The target was Hcp from Bacteroidales, the protein that builds the needle of the type VI secretion system.

Target sequence: MAFKATLIMDQQKTSAAEVEAYNGKKYELVECEYEFYQSLDESSKPASRPQSGLIKFVMPAQGDDDLFFYNWMFNRAETHDGTIEMLLSTDDNQKKYLHLFFEDAYLVNMYQYFNNSNSLLVRTKITLSARKFTFGGSANFENDWITR

The starting design was a 94-residue minibinder: DEDLEELEKLLEELKAEGKMSKEQLELVEELIEAFREYKKFRKKNPEKAFIALAKIIILALKVAKDIPGLRVKIKFKENGDLDLTLEKIEEKSQ

Here is the predicted structure of the unmutated complex.
């Protein structure tokens, strides 16, 4: 059983076929972490509670042909949307996909490092702060849980 | 399992503090149970593990939405291990 996470910037993709076909800003992640929370100061209003969260991930460092995150780092006021596709696979070729959408993300931190035991691989660690998350997955799986 | 023990300890602390509604405590209990289901099935039954994973994500979002002051952290590892942590948010954030 293995996880595989794929990040799509500035696009909402709802299926594995759409992610596979996409040729834009698409990144395979080495690891991924979510932190979901609500600000205490803003939660005093009963009808408006924005969802906030951090997305922390590691990917292979990009070369000179992809400066998207570097440009974002120098334009920290920009917000971006995206999709994280999470793949759960087995040895018998079964694959299940979840799609998490995030909106209005800011780049909080970006730094690069070498893998401890493998100096040939440069990794980039990125922290995004997103204001809104929407769970999107296969309709069958999501419908079963929601209808209960 | 050390992760589950820490989560259940936090649940007991939240109950003892008396600041959460019955419905909020039930959401936390459901999240912890979904995490237990994932750990139970991740190597045995991919279909049930996938259902549990989706429950974890949906419940984490609901907990964060409905329970001010509680941060939910979910870390995905390449080997299929999943870490779930619940943290209280303090004013100083440190």
């Amino acid at each position: 059983m293995a996880f595989k996470a794929t990040l799509i910037m500035d696009q909402q993709k709802t299926s594995a076929a759409e992610v596979e076909a996409y040729n834009g800003k698409k990144y395979e992640l080495v690891e991924c972490e979510y932190e979901f929370y609500q600000s205490l100061d803003e939660s005093s209003k009963p009808a408006s509670r924005p969802q906030s969260g951090l997305i922390k991930f590691v990917m292979p460092a990009q070369g000179d042909d992809d400066l998207f995150f570097y440009n974002w780092m120098f334009n920290r006021a920009e917000t971006h949307d995206g999709t994280i596709e999470m793949l759960l696979s087995t040895d018998d070729n079964q694959k299940k996909y979840l799609h998490l959408f995030f909106e209005d993300a800011y780049l909080v931190n970006m730094y690069q490092y070498f893998n401890n035991s493998n100096s040939l691989l440069v990794r980039t660690k990125i922290t995004l702060s997103a204001r809104k998350f929407t769970f999107g997955g296969s309709a069958n799986f999501e419908n079963d849980w929601i209808t209960r | 399992d050390e992760d589950l023990e820490e989560l259940e300890k936090l649940l007991e602390e939240l109950k003892a503090e008396g600041k959460m509604s019955k419905e909020q405590l039930e959401l936390v209990e459901e999240l912890i149970e979904a995490f237990r289901e994932y750990k139970k099935f991740r190597k045995k039954n991919p279909e049930k593990a996938f259902i549990a994973l989706a429950k974890i994500i949906i419940l984490a979002l609901k907990v964060a939405k409905d329970i001010p002051g509680l941060r939910v952290k979910i870390k995905f590892k390449e080997n299929g291990d999943l870490d779930l942590t619940l943290e209280k948010i303090e004013e100083k954030s440190q």

The site lay mainly on the target's strands. The binder's first strand paired with target Cys32, Tyr34 and Phe36, while its third helix covered a hydrophobic surface including target Met86, Leu98 and Phe135. All structures and binding changes here were computed, and none was measured.

## Candidate 1: position 76

In a word, the prediction for histidine in place of binder Phe76 was "better". This first-strand residue kept its backbone pairing with target Cys32 and its contacts with Phe3, Tyr34 and Met86, and added a hydrogen bond to Tyr34. A flat ring with polar nitrogens probably suited a pocket containing a tyrosine hydroxyl. Binder Glu78 also gained a salt bridge with target Arg123. This became the best design so far.

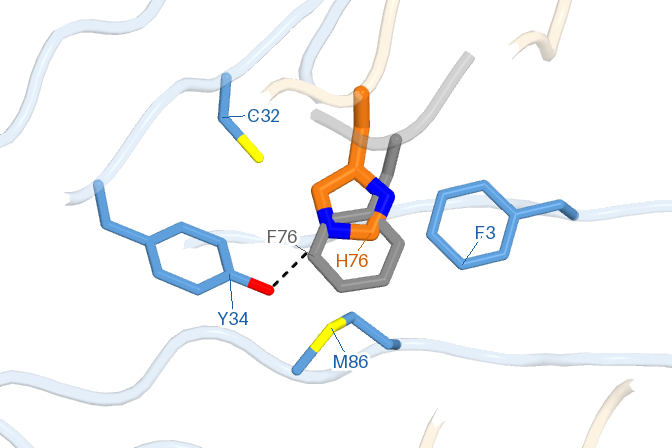
Histidine (orange, new) in place of binder Phe76 (gray, old), with target Phe3, Cys32, Tyr34 and Met86 in blue. Only one of the repeated predictions is pictured each time, with dashes for its possible hydrogen bonds; the discussion ignores those that don't recur across predictions.

## Candidate 2: positions 60, 61 and 93

The predicted consequence of glycine in place of binder Ala60, methionine in place of Leu61 and histidine in place of Ser93 was preserved binding. In the third helix, glycine nearly lost touch with target Phe36, while methionine held it and reached Phe133. Loop position 93 made no lasting contact either way. None was kept.

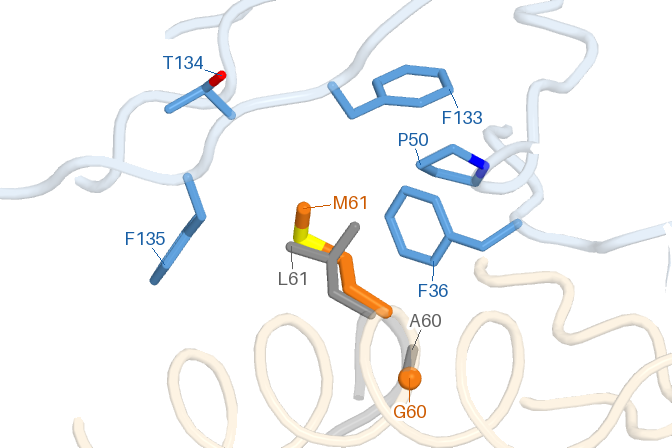
Glycine and methionine in place of binder Ala60 and Leu61, with target Phe36 and Phe133.

## Candidate 3: positions 38, 51 and 71

When glutamine in place of binder Tyr38, aspartate in place of Ile51 and lysine in place of Arg71 were modeled, the complex was stabilized. In the third helix, Ile51 had only grazed target Trp145, whereas aspartate formed a salt bridge with target Lys96. On the strand, lysine retained arginine's salt bridge with target Glu35 and its contact with Tyr37. Position 38, in the second helix, stayed off the interface. The new charge pair was a plausible cause, though no mutation was tested alone. All three entered the best design so far.

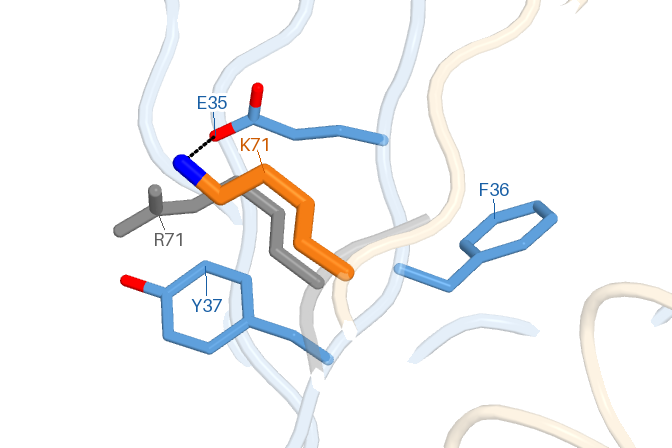
Lysine in place of binder Arg71, with target Glu35, Phe36 and Tyr37.

## Candidate 4: positions 50, 61 and 75

With isoleucine in place of binder Phe50, lysine in place of Leu61 and glutamine in place of Lys75, predicted binding held. The third helix's Phe50 had spread over target Met86 to Leu88 and Lys96 to Leu98; the smaller isoleucine reached only Leu88 and Lys96. Lys61 kept target Phe36 and extended toward Phe135 and Trp145, hydrogen bonding to the backbone of Glu142 and Asn143. Position 75 still touched target Glu33. Gains and losses may have canceled, and the set was dropped.

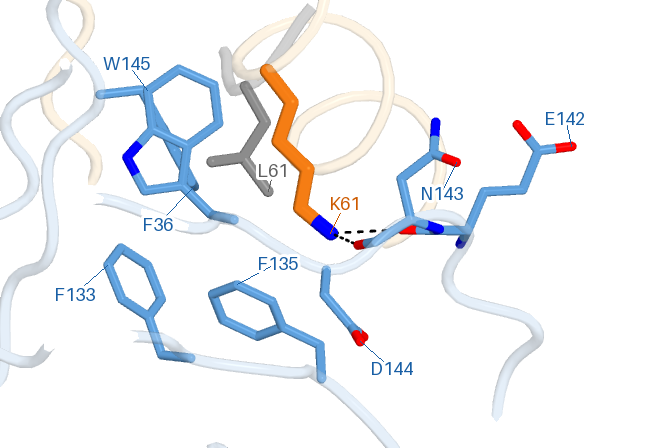
Lysine in place of binder Leu61, with target Phe36, Phe135, Glu142, Asn143 and Trp145.

## Candidate 5: positions 66, 75 and 78

Predicted binding after placing alanine at binder Asp66, proline at Lys75 and asparagine at Glu78 was far weaker. Loop residue 78 lost its salt bridge with target Arg123 and its backbone pairing with Phe3. Proline still touched target Glu33, but it lacks an amide hydrogen and may have distorted the strand. Helix position 66 had no steady contact before or after. The blame could not be assigned, and all were discarded.

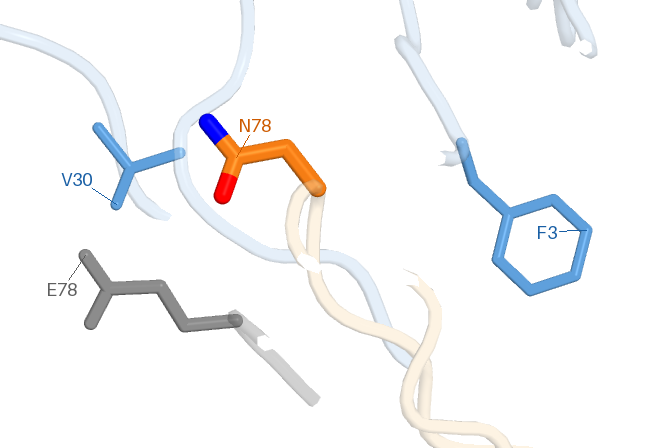
Asparagine in place of binder Glu78, with target Phe3 and Val30 and the old binder laid onto the new pose.

## Candidate 6: position 91

The computed outcome of glutamine in place of binder Glu91 was no real change in binding. Both side chains rested against target Leu40 from a loop, suggesting that the charge mattered little. Glu91 stayed.

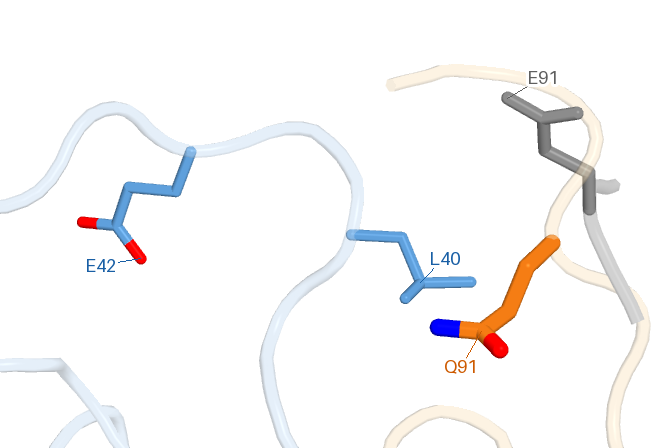
Glutamine in place of binder Glu91, with target Leu40 and Glu42.

## Candidate 7: position 90

The one-word prediction for arginine in place of binder Glu90 was "neutral". The loop glutamate had no stable partner and arginine merely brushed target Leu40, so the reversed charge apparently had little to act on. It was not adopted.

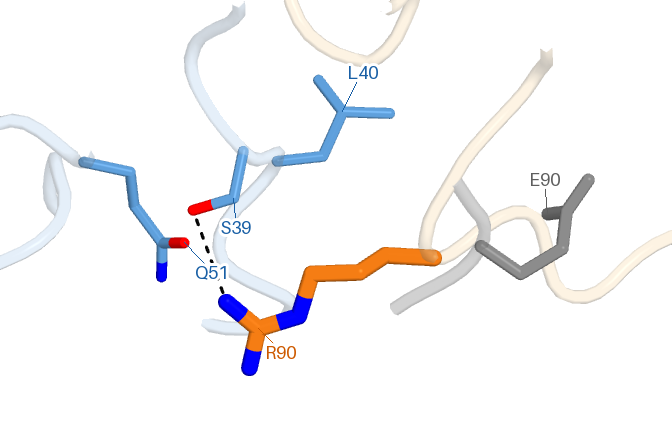
Arginine in place of binder Glu90, with target Ser39, Leu40 and Gln51.

## Candidate 8: position 66

Alanine in place of binder Asp66, this time alone, preserved modeled binding. Neither residue engaged the target, and aspartate was retained. The result pointed to the mutations at 75 or 78 as the likelier trouble in candidate 5.

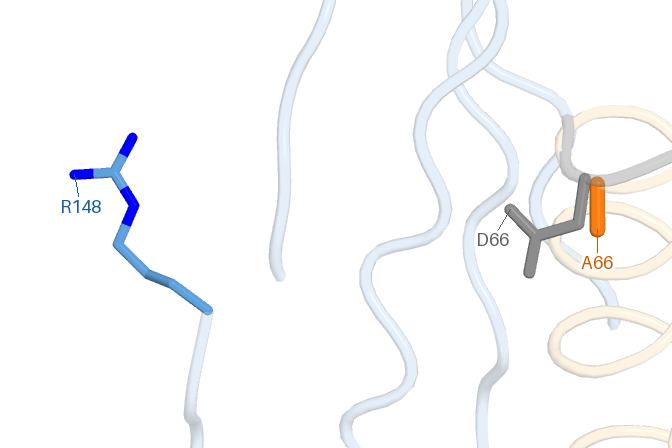
Alanine in place of binder Asp66, with target Arg148.

## Candidate 9: positions 53, 73 and 90

When alanine in place of binder Leu53, arginine in place of Lys73 and aspartate in place of Glu90 were modeled, the complex was destabilized. Shortening helix residue 53 removed its contact with target Leu98. On the strand, arginine kept the salt bridge with target Glu33 and added another with Glu35, while position 90 remained unengaged. Lost hydrophobic packing may have outweighed the extra charge pair, though this was not isolated. None was carried forward.

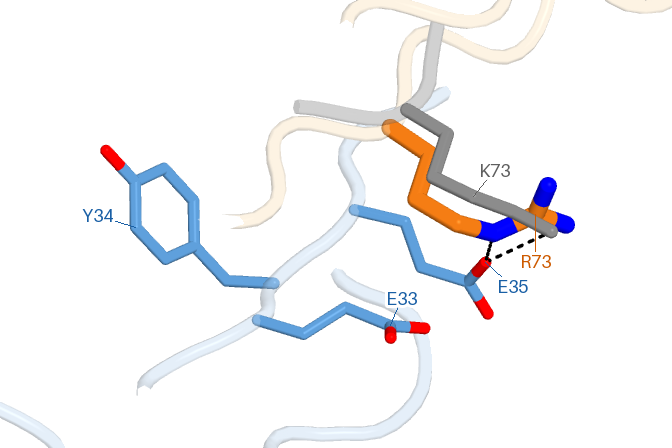
Arginine in place of binder Lys73, with target Glu33, Tyr34 and Glu35.

## Candidate 10: position 61

For methionine in place of binder Leu61 on its own, predicted binding held steady. The flexible side chain again kept target Phe36 and added Phe133, but the wider reach brought no clear benefit. Leucine stayed.

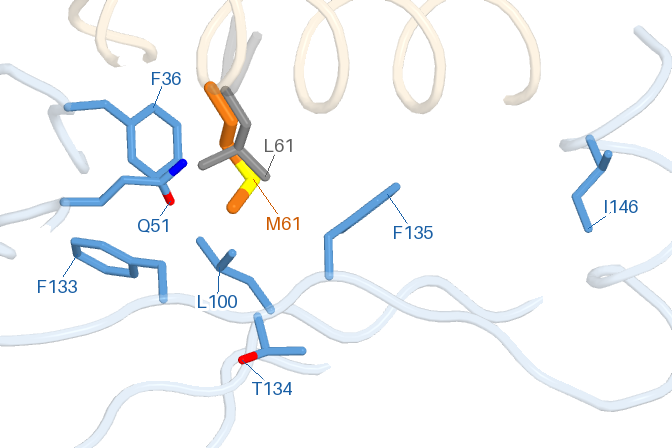
Methionine in place of binder Leu61, with target Phe36, Phe133 and Phe135.

## Candidate 11: position 77

With tyrosine in place of binder Lys77, computed binding was about the same. Lysine had only skimmed target Phe3, Val30 and Glu31, whereas the ring lay against Glu31. Binder Glu78 gained backbone pairing with target Val30, but binder Ile57 lost contact with target Tyr34. This looked like an even trade and was not kept.

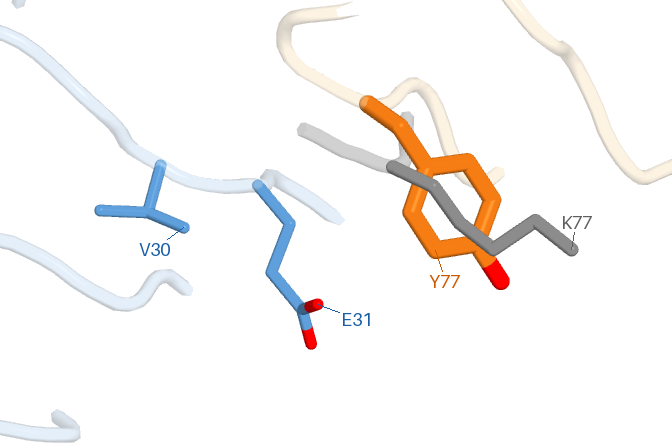
Tyrosine in place of binder Lys77, with target Val30 and Glu31.

## Candidate 12: position 64

The predicted outcome of glutamine in place of binder Ala64 was essentially unchanged binding. This third-helix position still met target Phe36 and Tyr37. Its backbone hydrogen bond to target Gln38 gave way to a side-chain bond to the backbone of Tyr37, which perhaps compensated. Alanine was retained.

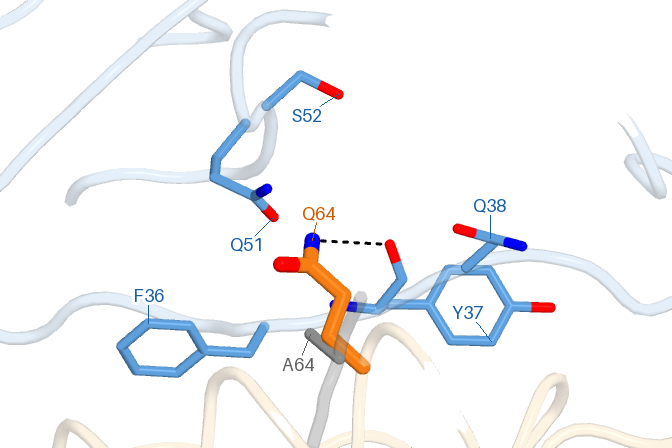
Glutamine in place of binder Ala64, with target Phe36, Tyr37 and Gln38.

## Candidate 13: position 79

Summed up in a word, the prediction for phenylalanine in place of binder Asn79 was "worse". Both loop residues made only glancing contact with target Met1, Ala2 and Phe3. Binder Phe50 lost some packing, but it had done so harmlessly in candidate 12, so the contacts did not explain the result. The mutation was dropped.

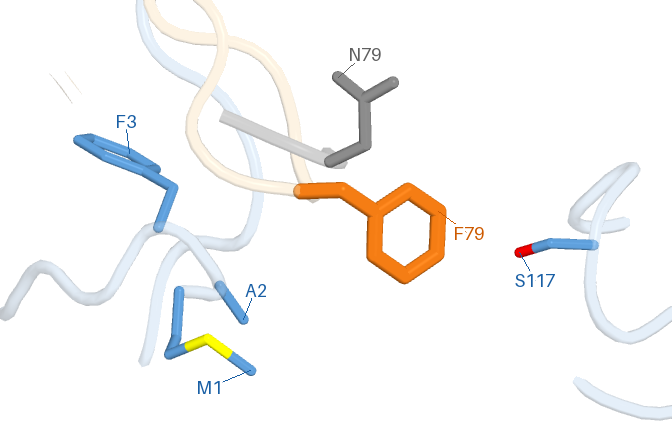
Phenylalanine in place of binder Asn79, with target Met1, Ala2 and Phe3.

## Candidate 14: position 76

The modeled consequence of arginine in place of binder His76 was greatly weakened binding. Backbone pairing with target Cys32 and contact with Phe3 survived, but both the packing and the hydrogen bond with Tyr34 vanished. Since phenylalanine and histidine each fared better, this largely hydrophobic pocket seemed to prefer a compact ring to a long, charged chain. Histidine stayed.

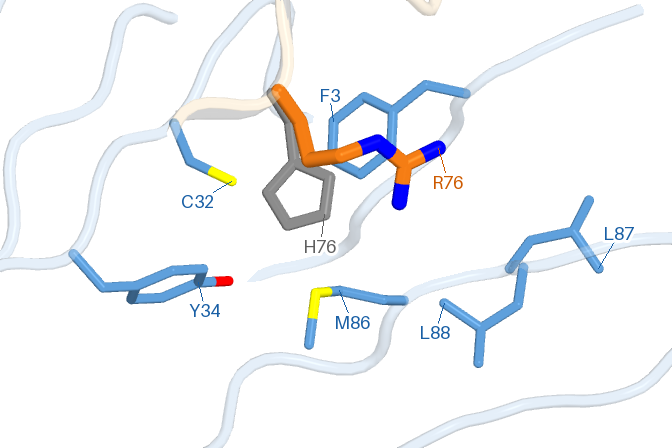
Arginine in place of binder His76, with target Phe3, Cys32, Tyr34 and Met86.

## Candidate 15: positions 64, 70 and 80

When valine in place of binder Ala64, arginine in place of Leu70 and serine in place of Gly80 were modeled, the complex was strongly destabilized. Valine touched target Gln38 and Pro50 but lost the hydrogen bond to Gln38 and, unlike glutamine, offered no substitute. Arg70, on the first strand, remained marginal to the interface, and Ser80, on the second, bonded to the backbone of target Phe3. A branched residue in the helix, a new charge or the loss of glycine's flexibility could each have strained the binder. None was kept.

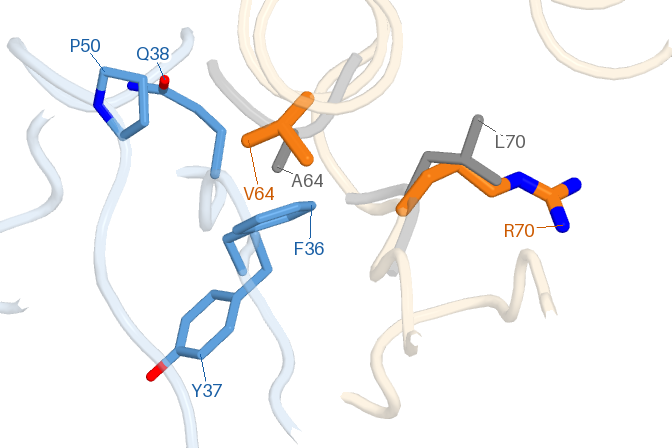
Valine and arginine in place of binder Ala64 and Leu70, with target Phe36, Tyr37, Gln38 and Pro50.

## The resulting design

The overall best was candidate 3, carrying Gln38, Asp51, Lys71 and His76. It was predicted to bind far better than the start, with a confidently modeled interface.

Its sequence: DEDLEELEKLLEELKAEGKMSKEQLELVEELIEAFREQKKFRKKNPEKAFDALAKIIILALKVAKDIPGLKVKIKHKENGDLDLTLEKIEEKSQ

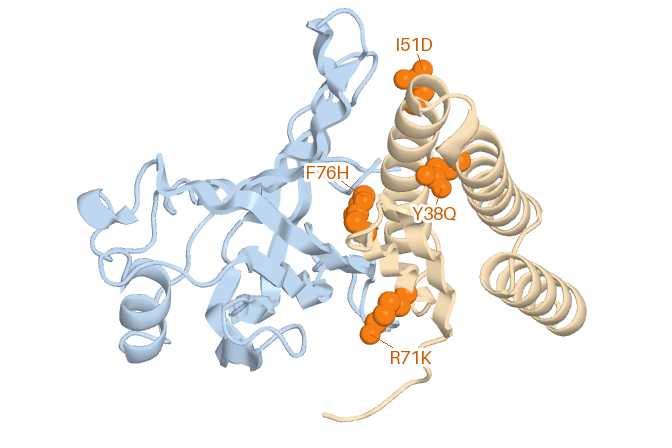
The whole final complex, with the target pale blue, the binder pale orange and side chains that differ from the start as orange spheres.

## What the target wanted

The predictions favored a binder strand paired with target Cys32, Tyr34 and Phe36 through positions 76, 74 and 72. The clearest preference was at binder position 76, for a compact ring able to hydrogen bond to target Tyr34. The best design also matched charges, with binder Lys71 and Lys73 facing target Glu35 and Glu33, binder Glu47 and Asp51 facing target Lys96, and binder Glu78 facing target Arg123.

The third helix supplied hydrophobic cover through Phe50, Leu53, Ala54, Ile57, Ile58 and Leu61, over target Phe36, Met86, Leu98 and Phe135. Binder positions 61, 64, 66, 77, 90 and 91 each tolerated a substitution without predicted gain.

The predictions argued against arginine at binder position 76 and phenylalanine at 79. Less certainly, because they were tested only in groups, they also disfavored proline within the pairing strand, removing Glu78, trimming Leu53, and the combination of Val64, Arg70 and Ser80.